How does a binder grip a surface where greasy side chains lie among charged ones? Covering hydrocarbon is generally favorable, but taking water from a charge costs energy unless a partner compensates. That is the problem posed by the helices and strand of this site on a Streptococcus prophage protein.

Target sequence: MITLAKLKEKVNLLEIDVSGLGLMPIYGIKEKSDEAKVVCKKLQRRISEKDWAGCIVLLGELEEFEAYYRNWLIDRGEDNSEVLEAMHGYIVDLEIGIEKRLREGEGKKECQGKRVKLVRLKRHSFRDSLKQKLQNSSRKEGI

Starting nanobody (VHH): QVQLQESGGGLVQPGGSLRLSCAASGTISSFNGMGWYRQAPGKERELVASILTRRLLAYAESVEGRFTISRDNVKNTLYLQMNSLKPEDTAMYYCRDGRTDSWGQGTQVTVSS

Predicted starting complex, target first:
Amino acid sequence: MITLAKLKEKVNLLEIDVSGLGLMPIYGIKEKSDEAKVVCKKLQRRISEKDWAGCIVLLGELEEFEAYYRNWLIDRGEDNSEVLEAMHGYIVDLEIGIEKRLREGEGKKECQGKRVKLVRLKRHSFRDSLKQKLQNSSRKEGI
Amino acid sequence: QVQLQESGGGLVQPGGSLRLSCAASGTISSFNGMGWYRQAPGKERELVASILTRRLLAYAESVEGRFTISRDNVKNTLYLQMNSLKPEDTAMYYCRDGRTDSWGQGTQVTVSS
Repeated sequence: MITLAKLKEKVNLLEIDVSGLGLMPIYGIKEKSDEAKVVCKKLQRRISEKDWAGCIVLLGELEEFEAYYRNWLIDRGEDNSEVLEAMHGYIVDLEIGIEKRLREGEGKKECQGKRVKLVRLKRHSFRDSLKQKLQNSSRKEGI
Repeated sequence: QVQLQESGGGLVQPGGSLRLSCAASGTISSFNGMGWYRQAPGKERELVASILTRRLLAYAESVEGRFTISRDNVKNTLYLQMNSLKPEDTAMYYCRDGRTDSWGQGTQVTVSS
């Protein structure tokens, strides 16, 4: 199981990458980077408090920042970037370590020492239902 | 500021079903971090079910398979479908928005023969 210190280290590395992306000449990136930096600081606090469910929610907000940059790359015809891959790796590592702790009932706020079942929904079930109603709508997945 | 209002509680026999609703007033950006908690007399408030992300749900082991959390983005409402109810499910049930740490007033669920 990854240590709290290792979790916090990954959040620090993520915050560095978020800050660096905020300097790029991309419309709206600075504001989103500033917001994501606040989320990184909140995430550090939630890890210290062992609020694992709160951590997962904050990681979802960081995924939204990642998606903003990814969409910009796609619009330019680029598949990926070194910074994007690093950020994604940190987010995934954090999710894995934190979900394990949440599942095992470690934490103070939402789990209170009781075990929790995590259920992952398949993306296509929502998309399939919406597609049936809209009859081949090519709806873009926006951020 | 989001305000949360629960409804749908009541008295039901063991094995029965109830559906709780949590209407959110105001604008919410997502249901992430929203969930249901319960508190029985003399006990601490405990998690029942939560939407952690749009694709990840959490359930207390004691309710897994019997309760289902869901949402309706058009009605801005969070739901808890409770099936196969047991006397130990008797509690005040609260809706929570974990992003703002907002709580509803609660709705009482009593399971008694």

All structures and binding effects here are computed, with nothing measured. Numbering is sequential along each chain, not by an antibody scheme. Each variant swaps binder residues in the reference, the best design so far, and is judged against it.

## Variant 1: position 56

Problem: What does glycine in place of Leu56, in CDR2, do?

Solution: It is predicted to be harmful. Leucine rests against target Glu99 and Arg120, while the variant has no reliable pose. Glycine removes that side chain and may also loosen the backbone.

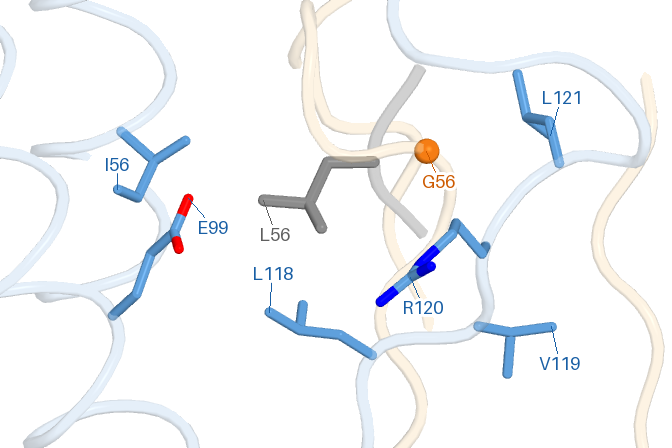
Glycine in place of Leu56 near target Glu99 and Arg120, with the old side chain gray, the new residue orange and target residues blue. Here and below, any dashes link polar atoms that lie close in one sampled model; the text counts only contacts that most of the models share.

## Variant 2: position 52

Problem: How does tyrosine in place of Leu52, also in CDR2, fare?

Solution: The swap is predicted to be helpful, and this becomes the reference. Leucine touches target Ala53 and Ile56; tyrosine keeps Ile56 and reaches Leu102 and Leu118, probably filling that hydrophobic patch better. In CDR1, Ser30 also gains contact with target Glu64, and Asn32 with target Gly60.

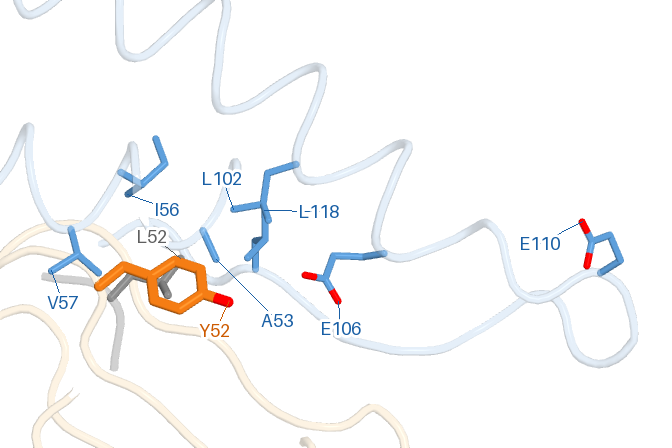
Tyrosine in place of Leu52, with target Ile56, Leu102 and Leu118.

## Variant 3: position 52

Problem: What about isoleucine in place of Tyr52?

Solution: This is predicted to be very harmful. No dependable pose emerges. Short and branched near the backbone, isoleucine presumably cannot span target Ile56, Leu102 and Leu118 as the ring does.

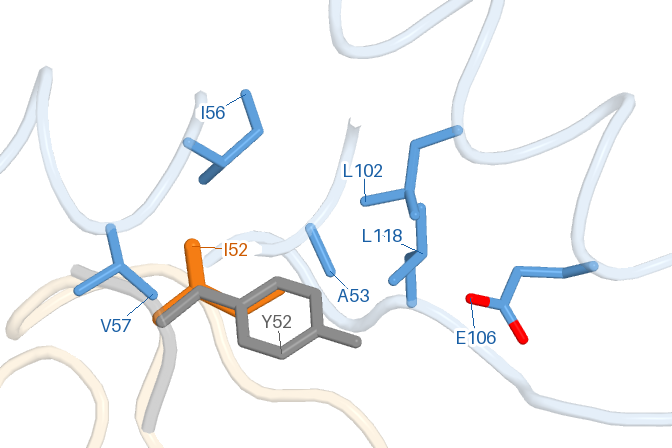
Isoleucine in place of Tyr52, overlaid on the earlier pose near target Ile56, Leu102 and Leu118.

## Variant 4: positions 30 and 55

Problem: What follows from asparagine in place of Ser30 and leucine in place of CDR2's Arg55?

Solution: Together they are predicted to be harmful. Ser30 hydrogen-bonds to target Glu61, and Arg55 forms salt bridges with target Glu63 and Glu95. Leucine cannot make such bridges, but the variant's placement is uncertain and either swap could be responsible.

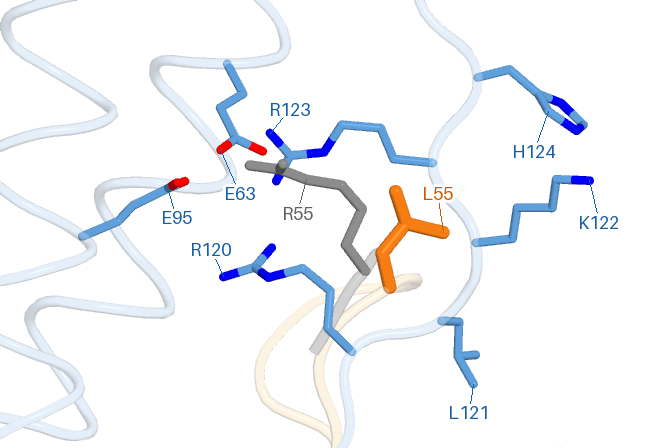
Leucine in place of Arg55, with target Glu63, Glu95 and Arg123.

## Variant 5: positions 55 and 59

Problem: What happens in CDR2 with serine in place of Arg55 and leucine in place of Tyr59?

Solution: The pair is predicted to be helpful, and both carry forward. Serine gives up the salt bridges but removes a positive charge near target Arg120 and Arg123, and hydrogen-bonds to Arg120. Leu59 loses tyrosine's contact with target Val119 while keeping the backbone bond to target Lys117. Reduced repulsion is a plausible cause, though the swaps are not separated here.

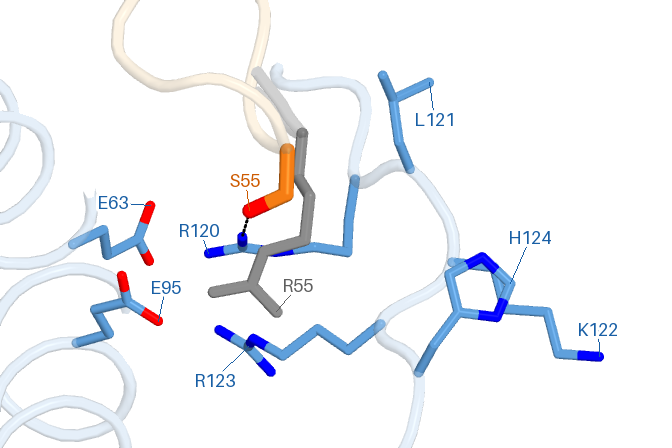
Serine in place of Arg55, with target Arg120, Leu121 and Arg123.

## Variant 6: positions 52 and 59

Problem: How do isoleucine in place of Tyr52 and tyrosine in place of Leu59 fare?

Solution: They are predicted to be strongly harmful. Neither Tyr52's hydrophobic contacts nor Leu59's backbone bond can be followed into a trustworthy new pose. Isoleucine is the likelier cause, given its effect alone in variant 3.

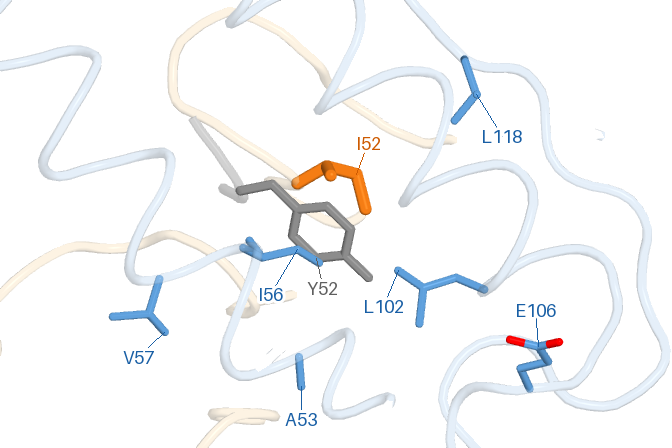
Isoleucine in place of Tyr52, with target Ile56, Leu102 and Leu118.

## Variant 7: positions 57 and 99

Problem: What comes of phenylalanine in place of Leu57 in CDR2 and lysine in place of Arg99 in CDR3?

Solution: Predicted to be very helpful, both join the reference. Phe57 keeps the backbone bond to target Val119 and adds packing against target Leu121, Gly142 and Ile143, while framework Ile69 gains a backbone bond to that same Ile143. Lys99 touches target Glu61, without arginine's salt bridge there or its contact with target Val57. The ring may secure the target's tail, although neither swap is tested alone.

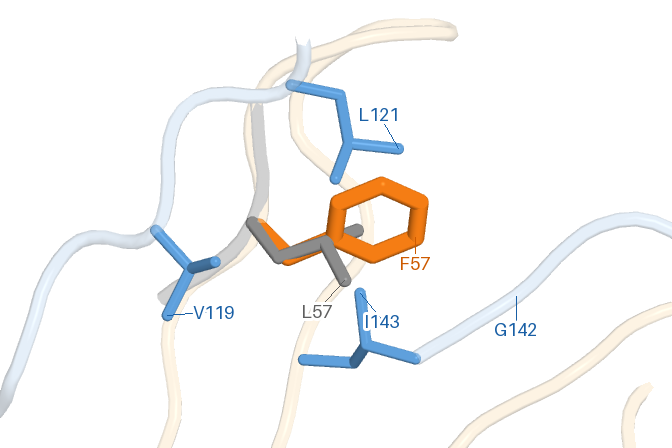
Phenylalanine in place of Leu57, with target Val119, Leu121, Gly142 and Ile143.

## Variant 8: positions 32 and 55

Problem: What about histidine in place of Asn32 with methionine in place of Ser55?

Solution: This combination is predicted to be very harmful. Histidine still hydrogen-bonds to target Glu61 but loses asparagine's bond to the backbone of target Gly60. Methionine loses serine's bond to target Arg120, and binder Ser30 and Thr53 lose packing too. Either missing bond could matter.

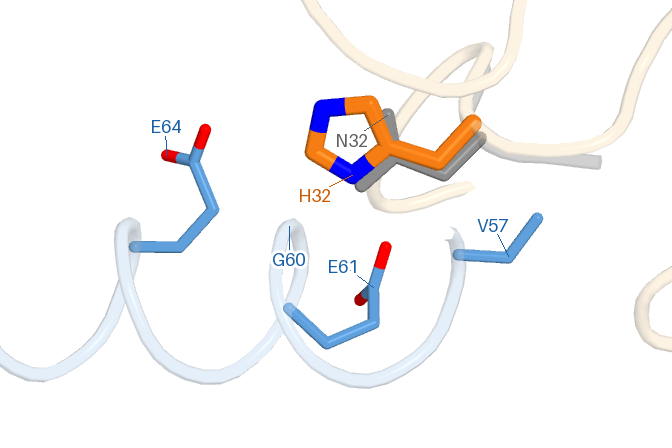
Histidine in place of Asn32, with target Gly60, Glu61 and Glu64.

## Variant 9: positions 52 and 55

Problem: What does phenylalanine in place of both Tyr52 and Ser55 do?

Solution: It is predicted to be strongly harmful. Phe52 retains the hydrophobic contacts but lacks the hydroxyl that, in this reference, bonds to target Glu110. Phe55 leans on target Arg123 and forfeits the bond to target Arg120. This variant alone cannot apportion the cost.

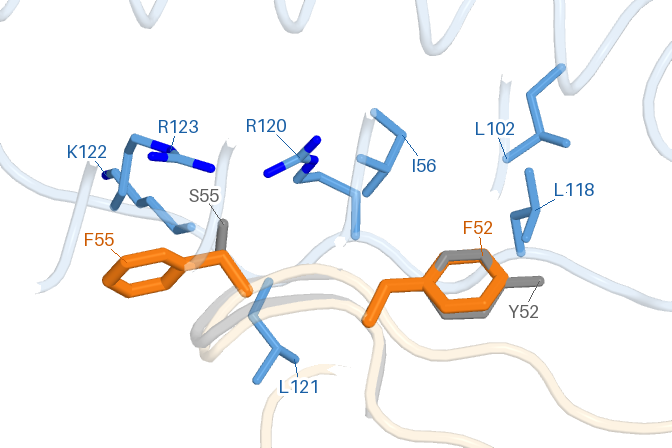
Phenylalanine in place of Tyr52 and Ser55, with target Ile56, Leu118, Arg120 and Arg123.

## Variant 10: positions 29 and 56

Problem: How do phenylalanine in place of CDR1's Ser29 and tyrosine in place of Leu56 fare?

Solution: They are predicted to be very harmful. Ser29 hydrogen-bonds to target Glu61, and Leu56 nestles among target Ile56, Glu99 and Arg120. Rings may crowd either spot, but no reliable pose shows this.

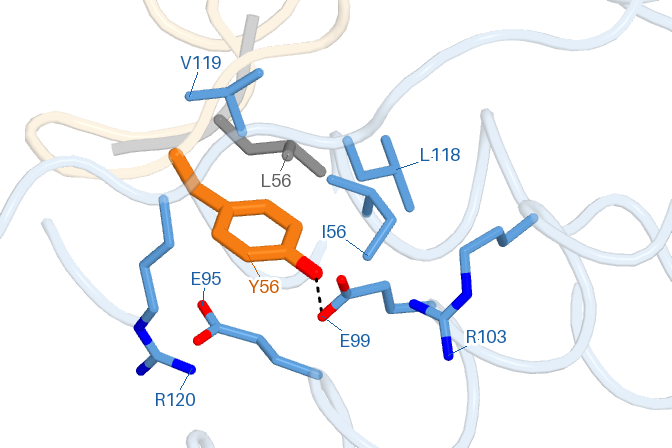
Tyrosine in place of Leu56, with target Ile56, Glu99 and Arg120.

## Variant 11: positions 29 and 58

Problem: What follows from glutamate in place of Ser29 and methionine in place of CDR2's Ala58?

Solution: The predicted effect is very harmful. Methionine packs against target Val116 and Leu118, which alanine only grazes. Glu29, however, trades a hydrogen bond for a negative charge near target Glu35 and Glu61, and framework Leu47 and Ile69 lose packing. Repulsion may be responsible, or methionine may shift the fit.

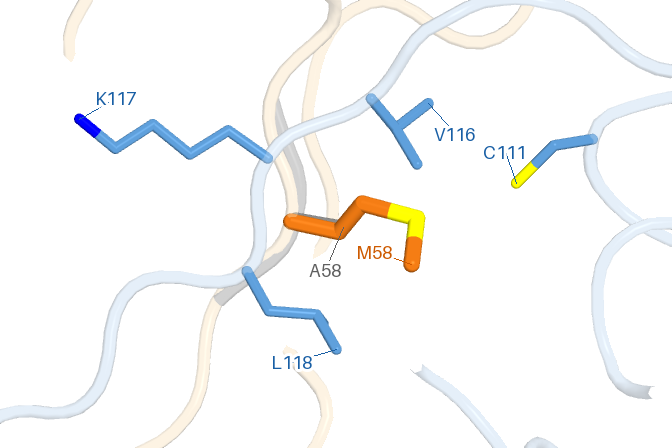
Methionine in place of Ala58, with target Val116, Lys117 and Leu118.

## Variant 12: position 55

Problem: What happens with arginine in place of Ser55?

Solution: Arginine is predicted to be harmful. The backbone bond to target Leu121 survives, but the bond to target Arg120 goes and a positive charge sits near target Arg123. This isolates a preference for serine, probably reflecting both hydrogen bonding and charge.

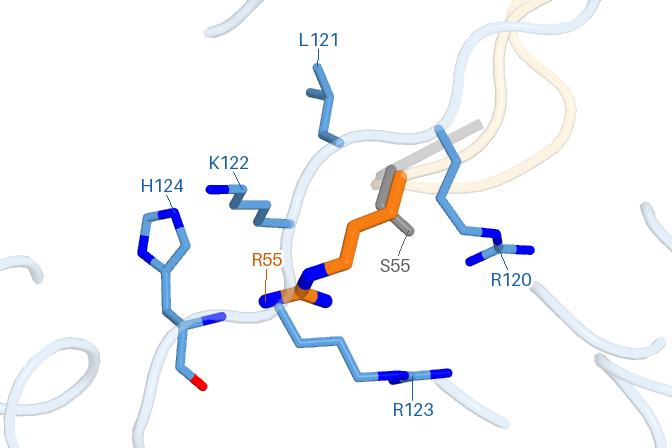
Arginine in place of Ser55, with target Arg120, Leu121 and Arg123.

## Variant 13: position 32

Problem: And arginine in place of Asn32?

Solution: That swap is predicted to be very harmful. Asparagine lies against target Gly60, bonding to its backbone and to target Glu61; the variant cannot be placed with confidence. Despite the nearby acids, arginine is probably too long for so close an approach.

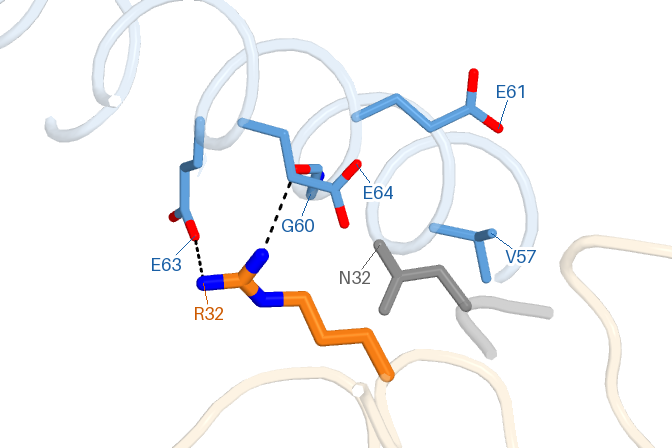
Arginine in place of Asn32, with target Gly60, Glu61 and Glu64.

## Variant 14: positions 52 and 56

Problem: What comes of phenylalanine in place of Tyr52 and arginine in place of Leu56?

Solution: The pair is predicted to be strongly harmful, and its pose is unresolved. The hydroxyl that bonds to target Glu110 is gone, and a positive charge replaces the leucine beside target Arg120. Repulsion there is plausible but not isolated.

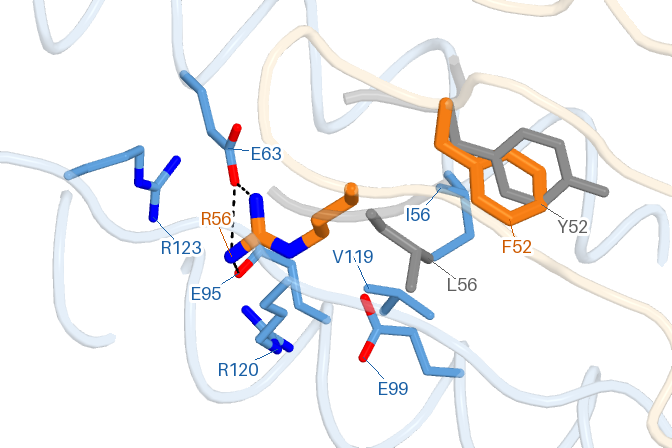
Arginine in place of Leu56 and phenylalanine in place of Tyr52, with target Ile56, Glu99 and Arg120.

## Variant 15: positions 30 and 56

Problem: How do threonine in place of Ser30 and glutamate in place of Leu56 fare?

Solution: These are predicted to be very harmful, with no dependable pose. Threonine adds a branch where serine meets target Glu61 and Glu64. Glutamate puts an acid where leucine touches target Ile56 and Glu99, possibly the greater mismatch.

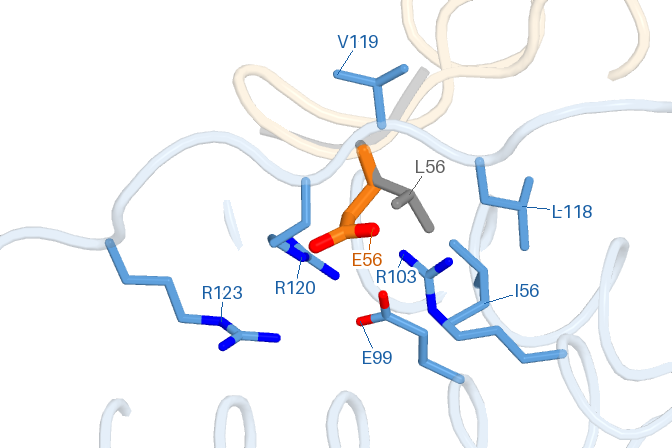
Glutamate in place of Leu56, overlaid on the earlier pose near target Ile56, Glu99 and Arg120.

## Variant 16: positions 32 and 54

Problem: What about tyrosine in place of Asn32 with lysine in place of CDR2's Arg54?

Solution: A very harmful effect is predicted. Tyrosine may not fit where asparagine meets target Gly60, and lysine may not reproduce arginine's salt bridge to target Glu64. Without a reliable pose, both ideas remain guesses.

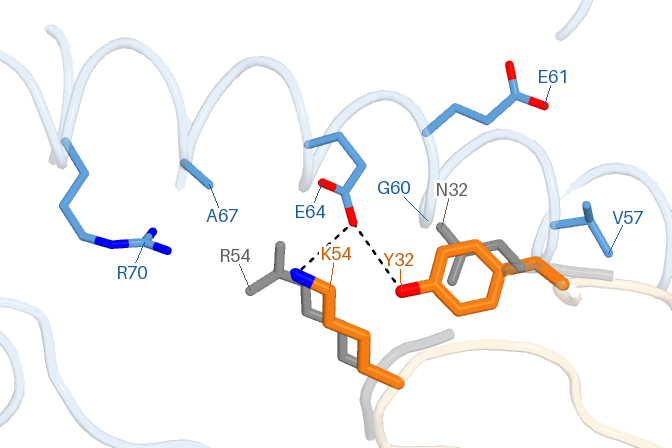
Tyrosine in place of Asn32 and lysine in place of Arg54, with target Gly60, Glu61 and Glu64.

## Variant 17: positions 52 and 59

Problem: What happens with phenylalanine in place of Tyr52 and isoleucine in place of Leu59?

Solution: The pair is predicted to be harmless but no improvement, so the reference stands. Phe52 keeps target Ile56 and Leu118 while losing Leu102 and the Glu110 bond; Ile59 preserves the backbone bond to target Lys117. The ring apparently matters more than its hydroxyl, which casts suspicion on the partner swaps in variants 9 and 14.

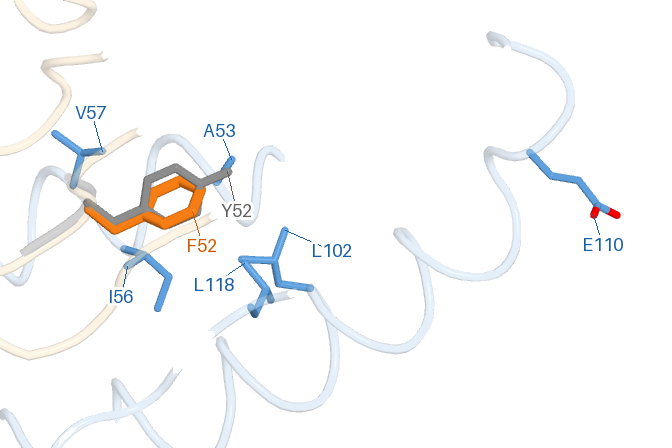
Phenylalanine in place of Tyr52, with target Ile56, Leu102, Glu110 and Leu118.

## The resulting design

Variant 7 is the best overall, predicted to be far better than the start, with a confidently modelled interface. It carries Tyr52, Ser55, Phe57, Leu59 and Lys99.

Final sequence: QVQLQESGGGLVQPGGSLRLSCAASGTISSFNGMGWYRQAPGKERELVASIYTRSLFALAESVEGRFTISRDNVKNTLYLQMNSLKPEDTAMYYCRDGKTDSWGQGTQVTVSS

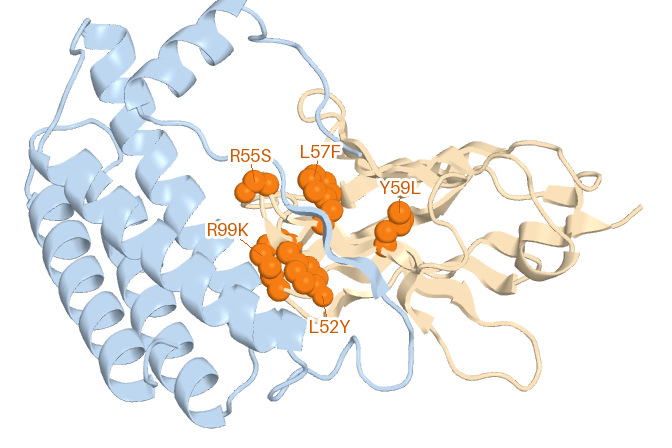
The final complex, with the target pale blue, the binder pale orange and side chains that differ from the start as orange spheres.

## What this target wants

The predictions favor an interface centered on CDR2. Binder positions 55, 57, 59 and 61 make backbone bonds along the target from Leu121 to Arg115. Beside them, the binder does best with an aromatic ring at 52, leucine at 56 and a small hydrogen-bonding serine at 55. Phe57, favored together with Lys99, meets the target's tail, as do framework Thr68, Ile69, Arg71 and Asp72.

Against the target's acidic helix, the predictions favor keeping the binder's compact polar Ser29, Ser30 and Asn32, along with the Arg54 salt bridge, though only position 32 is tested alone.

They disfavor isoleucine at binder position 52, glycine at 56, and arginine at 32 or 55. Paired swaps also warn, less directly, against bulk at 29, 32, 55 or 56, an acid at 29, and either charge at 56.